# Mutating a minibinder against a PilZ domain-containing protein

The target was a PilZ domain-containing protein from Sphingomicrobium, possibly one domain of a longer chain. Its binding site spanned several strands and adjoining loops, with a mixture of aromatic, polar and charged side chains.

Target sequence: MNARTNMESTRREERVALEGEVRSRHPGSKAYPTTIRNLSPGGCCVDLSYSPKHGERLWVTLPGLQPIEAQVCWNDGWTAGCAFTTPLYPAVFDTIRQRMEETKR

Starting 91-residue minibinder: HLSPAEAAQAELDAHHEPMAHLQSDSVRRLPSRSPDRQVRVFRLIVLGAAEVQRDLKPSPDRKLRRMARDLKRRAERNYRRAQRAAARLAQ

In silico complex, binder last:
């Protein structure tokens, strides 16, 4: 047996090395340039223009969507792993992947 | 009660996050052994600093305008330094 329950964890573990230029903000700030390093329905890895604290909230604006709330799970200087408060539905995730792929072309 | 200097810094922090980070030593503590990560981060900082300079251009506070210009120049120097380091590592 593994401590990992596989329902929500399986969806969140589907990380795609999907790079893109987006924007993000934290409470009380305007949105600033942010680079997505990878993305999954459950979260993302980002490069930020600041060093966030563990547990800090931020909002990431993905192509064609309203800002999505996330929490910092880890940071390594100015790179952070973030978990979305509400995981993306698979269809939404697929749409975002396509849009980010088109933007990079 | 905040002093005038503290109030100005709080306003900057609330709206101009890249400048707040450039005023702290945390920017200098970026992993120096990872030049490609430094390139990515300094690029974002330069972009943010350019937005701050643009936002502050109409401000009557000459000290804030000078700070924004100086921080952008510092970020640009760090970006170029990181780019050169990354280029050397790729050889």
């Amino acid at each position: 047996m593994n401590a990992r329950t596989n329902m929500e964890s399986t969806r969140r573990e589907e990380r795609v090395a999907l790079e893109g230029e987006v924007r993000s903000r934290h409470p009380g700030s305007k949105a600033y340039p942010t680079t997505i390093r990878n993305l999954s329905p459950g979260g993302c890895c980002v490069d930020l223009s600041y060093s966030p604290k563990h547990g800090e909230r931020l909002w990431v604006t993905l192509p064609g969507l309203q800002p999505i709330e996330a929490q910092v799970c880890w940071n390594d200087g100015w790179t952070a792993g973030c978990a979305f408060t509400t995981p993306l539905y698979p269809a939404v995730f697929d749409t975002i992947r396509q849009r980010m792929e088109e933007t990079k072309r | 009660h905040l002093s005038p200097a503290e109030a100005a810094q709080a306003e900057l922090d609330a709206h101009h996050e890249p400048m707040a980070h450039l005023q702290s030593d945390s920017v200098r503590r970026l992993p120096s052994r990872s030049p490609d990560r430094q390139v990515r981060v300094f690029r974002l900082i330069v972009l943010g600093a350019a937005e701050v300079q643009r936002d502050l251009k109409p401000s009557p506070d000459r000290k804030l305008r000078r700070m924004a210009r100086d921080l952008k120049r510092r970020a640009e120097r760090n970006y170029r330094r990181a780019q050169r380091a990354a280029a050397r590592l790729a050889q």

The binder initially rested helix 1 against target Tyr32, Tyr50 and Trp78, while helix 2 covered target Pro33 and Ser49 and formed salt bridges around them. All structures and binding outcomes were computational predictions, not measurements. Each variant was compared with its parent, the best design at that point.

## The helix 2 face

Glu11Arg + Arg37Met was predicted to bind better and became the parent. Binder position 37, in helix 2, exchanged a salt bridge with target Asp76 for packing against target Trp78, whose broad ring suits a flexible, nonpolar methionine. Position 11 in helix 1 had no stable contact in either form, although a contribution from it could not be excluded.

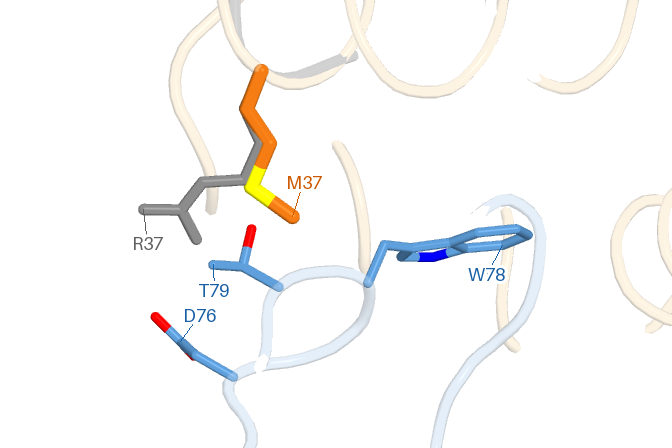
Arg37Met is shown with target Asp76, Trp78 and Thr79, with the old side chain in gray, the new one in orange and target residues in blue. Each close-up shows one of several predicted models, with close polar atoms joined by dashes; some don't hold up in repeat predictions, and the text doesn't count them.

Ala14Leu + Arg40Gln was predicted to bind far worse, and no reliable complex emerged. Binder Ala14 had made no lasting contact, whereas Arg40 had paired with target Asp47 despite lying against the like-charged target Arg37. Neutral glutamine cannot form that salt bridge, which may explain the loss.

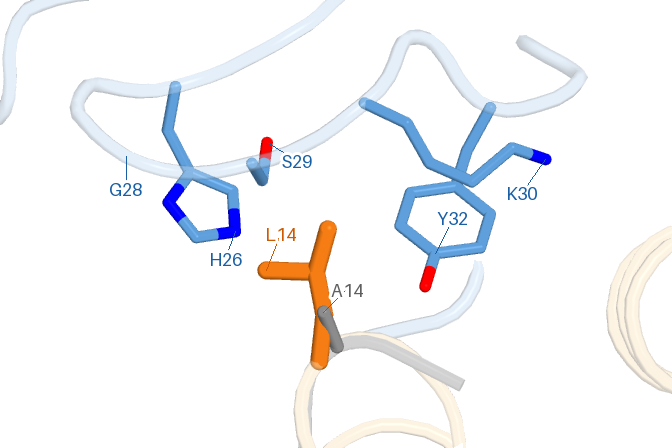
Ala14Leu is overlaid on the parent's pose near target His26, Gly28 and Lys30.

For Met37Leu + Leu44His, predicted binding was also far worse, with the binder's placement uncertain. Binder Met37 had touched target Trp78, and Leu44 had nestled among target Pro33, Thr34, Asp47, Leu48 and Ser49. A polar ring may have fitted that patch poorly, though either mutation could have been responsible.

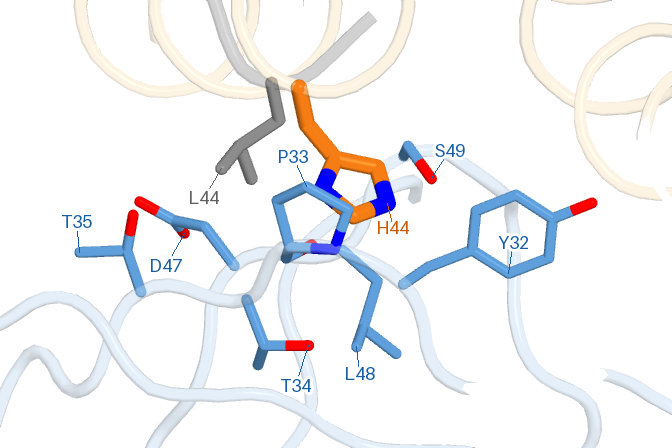
Leu44His is overlaid on the parent's pose among target Pro33, Thr34, Asp47 and Leu48.

## Helix 1 and the aromatic residues

His15Gln was predicted to bind far better and was carried forward. The histidine had grazed target Lys30, and the glutamine held no stable contact. Farther along helix 1, however, binder His21 gained hydrogen bonds to target His26 and Ser49 and packing against Tyr32, suggesting an indirect benefit from a resettled helix.

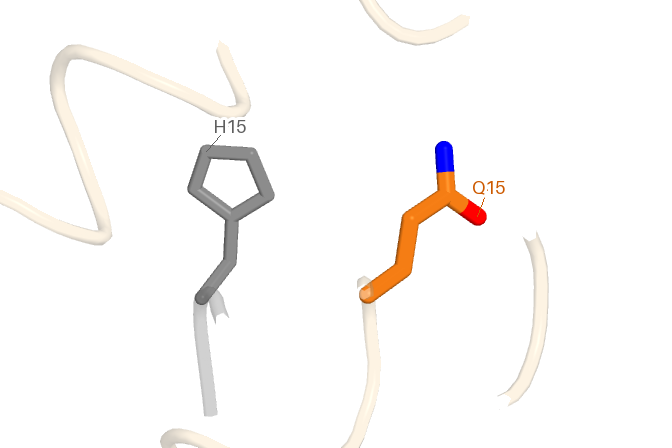
His15Gln is shown with the old binder overlaid on the new pose and no target residue near enough to draw.

Ser26Asn + Arg29Lys left predicted binding about the same and was not kept. Both original residues had leaned on target Trp78. Asn26 retained that contact and added hydrogen bonds to Trp78 and the target Ser49 backbone, but Lys29 only brushed the ring, and binder Glu17 lost its packing against target Tyr32. The gains and losses may have cancelled.

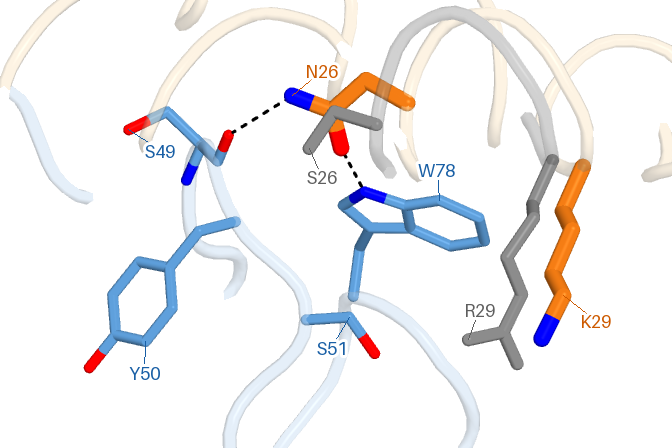
Ser26Asn + Arg29Lys is shown with target Ser49, Tyr50, Ser51 and Trp78.

Glu17Ala + Arg40Ile was predicted to bind far worse and could not be placed confidently. Binder Glu17 had contacted target Ser29 and hydrogen-bonded to Tyr32, while binder Arg40 had bridged to target Asp47. Nonpolar side chains could supply neither polar bond, a plausible cause of the decline.

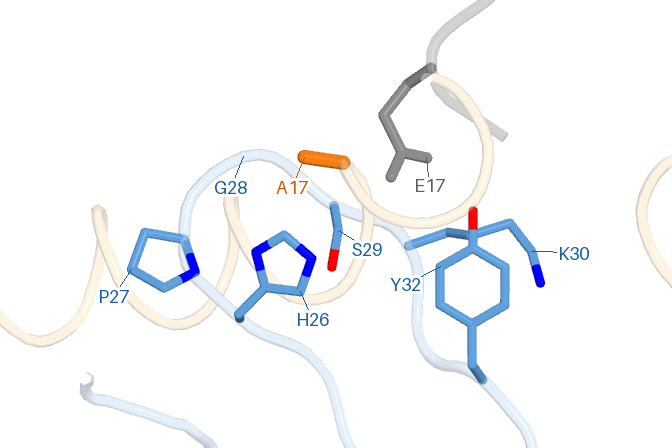
Glu17Ala is overlaid on the parent's pose near target Ser29 and Tyr32.

With Leu22Lys alone, the design was predicted to bind far worse and lacked a dependable pose. The helix 1 leucine had lain against target Tyr32, so the cost probably came from putting a charge into a hydrophobic contact.

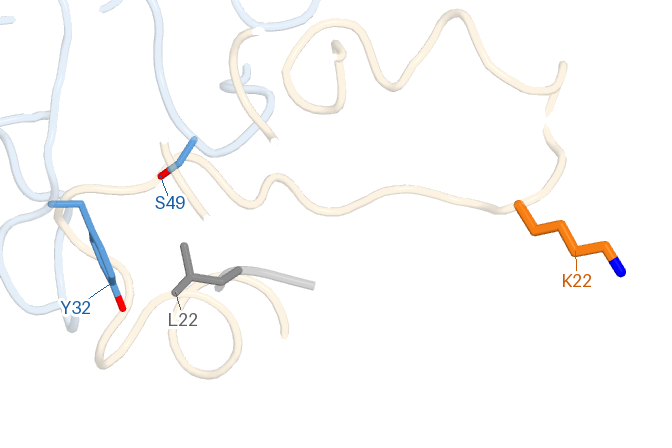
Leu22Lys is overlaid on the parent's pose beside target Tyr32 and Ser49.

Arg29Met + Leu30Ile likewise gave far worse predicted binding. Both positions slipped from packing against target Trp78 to skimming it, and binder Leu22 and Ser26 lost their contacts with target Tyr32 and Trp78, respectively. Helix 1 appeared to have loosened, and a salt bridge gained between binder Asp55 and target Lys30 did not compensate.

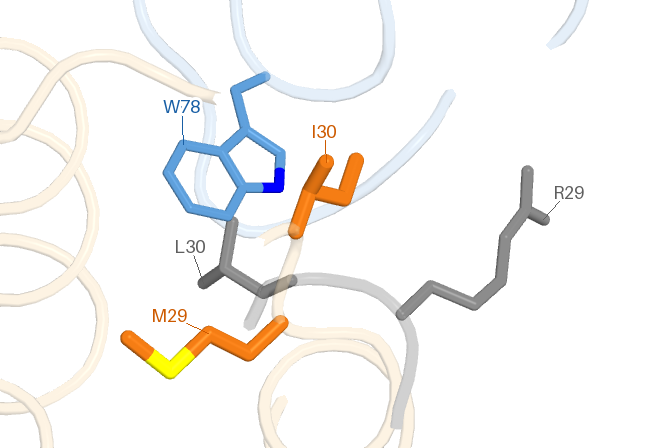
Arg29Met + Leu30Ile is shown beside target Trp78.

## The charged contacts

Ser26Met + Asp55Glu was predicted to bind far worse, leaving the complex poorly defined. Binder Ser26 had sat against target Trp78, while Asp55 in helix 2 had only just reached target Lys30. Methionine may have crowded the tryptophan, but its effect was not isolated.

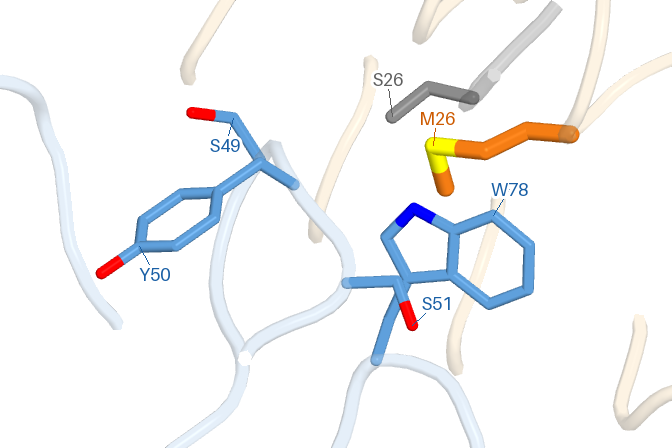
Ser26Met is overlaid on the parent's pose near target Ser49 and Trp78.

The charge reversal Arg40Glu made predicted binding far worse, and no trustworthy pose was found. It replaced the salt-bridge partner of target Asp47 with a like charge. Together with the glutamine and isoleucine variants, this suggested that pairing with Asp47 mattered more than relieving repulsion from target Arg37.

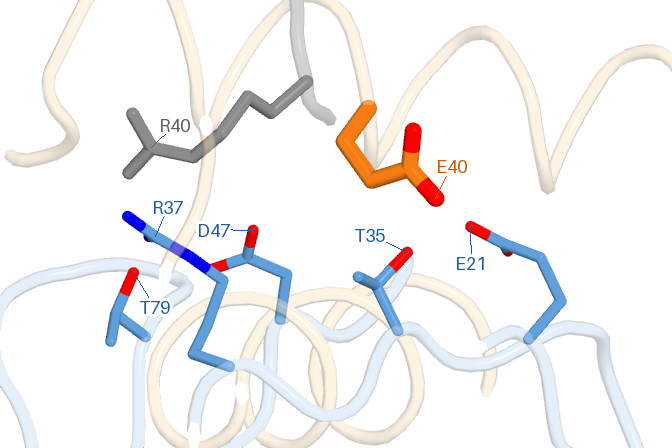
Arg40Glu is overlaid on the parent's pose near target Arg37, Asp47 and Thr79.

Asp55Thr was predicted to bind far worse, again without a reliable placement. The aspartate's marginal contact with target Lys30 did not explain so large an effect.

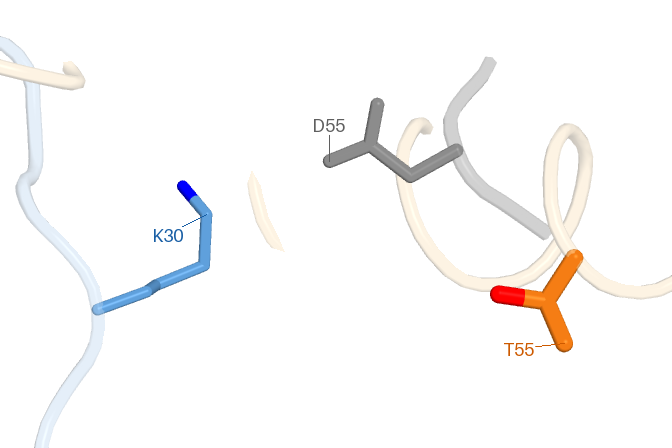
Asp55Thr is overlaid on the parent's pose beside target Lys30.

Predicted binding was far worse for Arg33Lys + Arg43Phe, whose pose was uncertain. Arg33, in a binder loop, had rested on target Trp78, and Arg43 in helix 2 had formed a salt bridge with target Glu21. Lysine preserved the charge and phenylalanine did not, making the lost bridge a plausible but unproven cause.

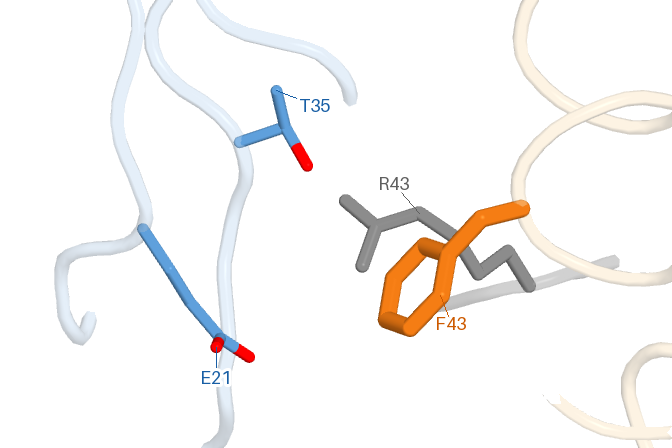
Arg43Phe is shown with target Glu21 and Thr35.

Ser26Asp + Glu51Met was predicted to bind far worse and yielded no convincing complex. Binder Glu51 had formed salt bridges with target Arg23 and Lys30, which methionine cannot do, and the aspartate put a charge where serine had met target Trp78. Either change could have been costly.

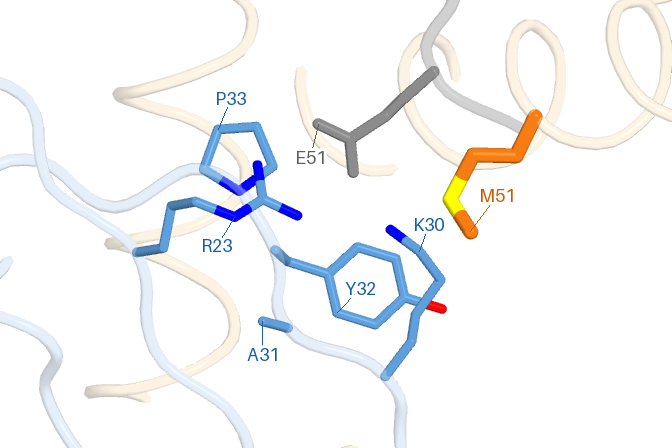
Glu51Met is overlaid on the parent's pose near target Arg23, Lys30 and Pro33.

## The surface around target Lys30, Tyr32 and Pro33

Pro18Ala + Leu44Tyr was predicted to bind far worse, with no well-defined pose. Binder Pro18 had lightly touched target Lys30 and Tyr32, whereas Leu44 had fitted between target Pro33, Leu48 and their neighbors. Tyrosine may have been too bulky there, although removing proline could also have reshaped helix 1.

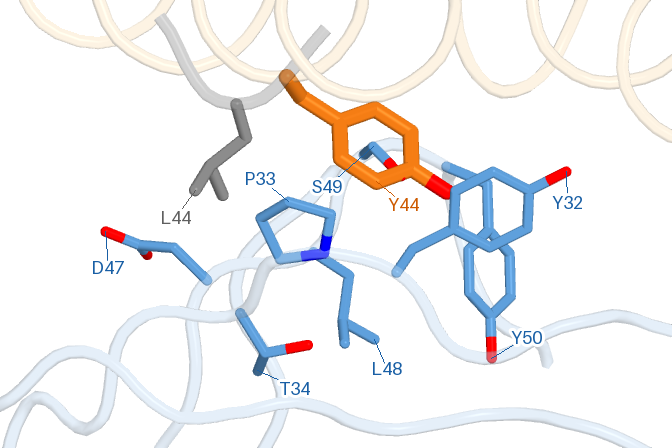
Leu44Tyr is overlaid on the parent's pose among target Pro33, Asp47, Leu48 and Ser49.

Gln23Met was predicted to bind far better and became the parent. The glutamine had made no persistent contact, but methionine packed against target Tyr32 and Ser49, probably giving the aromatic ring a better nonpolar partner. Elsewhere in helix 1, Leu12 and Gln15 gained packing against target Lys30, with Gln15 also forming a backbone-to-backbone hydrogen bond to it. Binder Glu17 let go of target Ser29 and Tyr32.

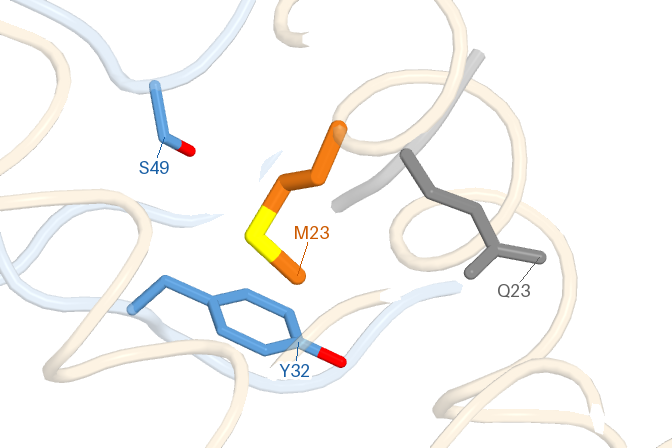
Gln23Met is shown with target Tyr32 and Ser49.

With Ala14Leu + Leu44Trp, predicted binding was far worse and the placement unreliable. Binder Ala14 had only grazed target Gly28, while Leu44 had remained seated among target Pro33, Thr34, Asp47 and Leu48. An oversized ring was a likely cause, but Ala14Leu had also appeared in an earlier unfavorable pair.

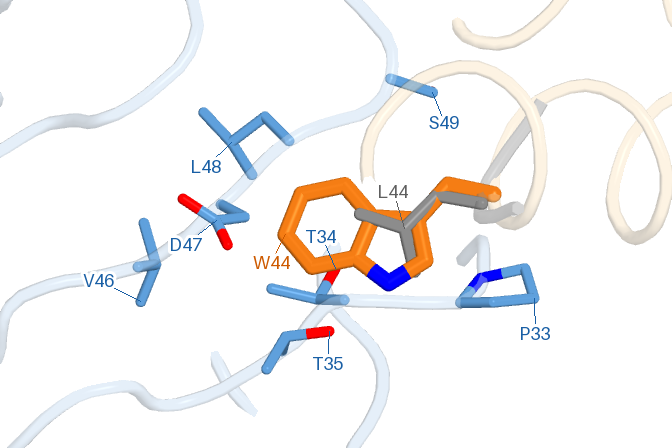
Leu44Trp is overlaid on the parent's pose among target Pro33, Thr34, Asp47 and Leu48.

Gln15Glu + Arg29Glu was predicted to bind about as well as the parent, which was retained. Binder position 15 still packed against target Lys30 but lost the backbone hydrogen bond, and position 29 stayed on target Trp78 despite its reversed charge. Binder Arg33 lost its salt bridge to target Asp76, and Arg40 its packing against target Asp47, at no evident net cost.

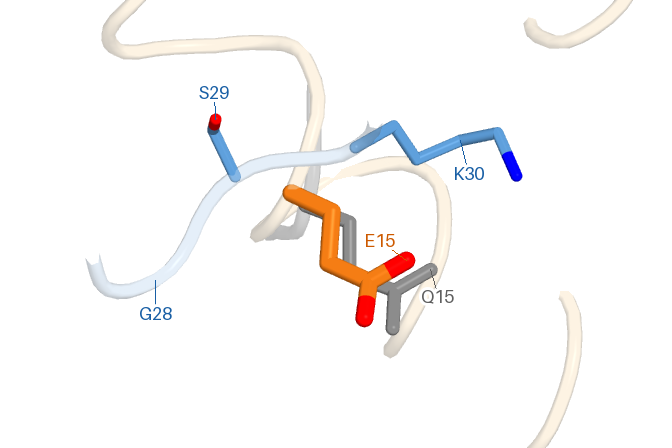
Gln15Glu is shown with target Gly28, Ser29 and Lys30.

Leu44Val was predicted to bind far worse. The shorter side chain kept target Asp47 and Leu48 and picked up Ser49, but no longer reached Pro33 or Thr34. Binder Leu12, Ser26 and Arg29 lost contacts with target Lys30, Ser49 and Trp78, respectively, although binder Pro31 gained one with Trp78. Leucine apparently spanned this patch in a way that neither valine nor the rings matched.

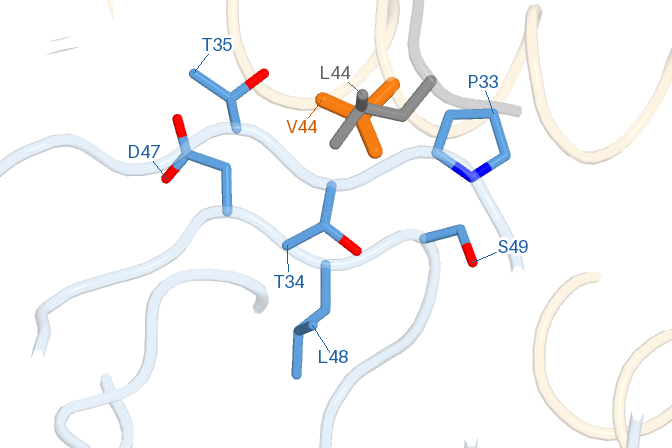
Leu44Val is shown with target Pro33, Thr34, Asp47, Leu48 and Ser49.

## The whole interface

The best design carried Glu11Arg + His15Gln + Gln23Met + Arg37Met. It was predicted to bind far better than the starting design, with a confidently modelled interface, although neither Arg11 nor Met37 made a stable target contact in it.

Final sequence: HLSPAEAAQARLDAQHEPMAHLMSDSVRRLPSRSPDMQVRVFRLIVLGAAEVQRDLKPSPDRKLRRMARDLKRRAERNYRRAQRAAARLAQ

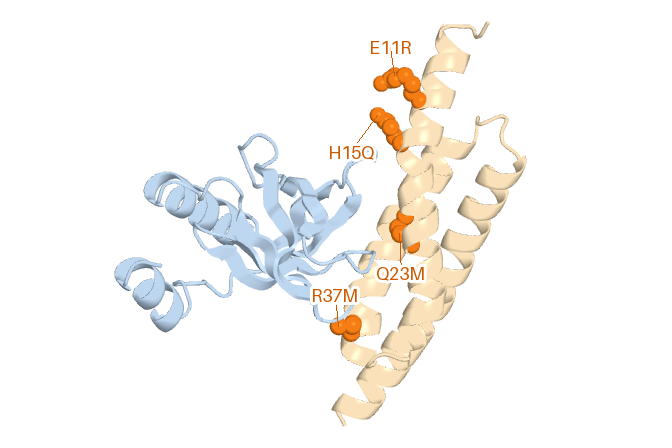
The final complex is shown with the target in pale blue, the binder in pale orange and the mutated side chains as orange spheres.

On helix 2, the predictions favored leucine at position 44, spanning target Pro33 to Leu48, surrounded by complementary charges: binder Arg40, Arg43 and Glu51 opposite target Asp47, Glu21 and Arg23. Of these charges, only Arg40 was tested alone. On helix 1, they favored glutamine over histidine at position 15, beside target Lys30, and hydrophobic Leu22 and Met23 against target Tyr50 and Tyr32. They also favored close packing of binder positions 26, 29 and 30 around target Trp78, with either charge tolerated at 29.

The changes to avoid, by these predictions, were shortening binder Leu44, reversing the charge of Arg40, placing lysine at 22 and replacing Asp55 with threonine. Rings at 44 and uncharged replacements at 40, 43 and 51 were also disfavored, though that evidence came only from paired mutations.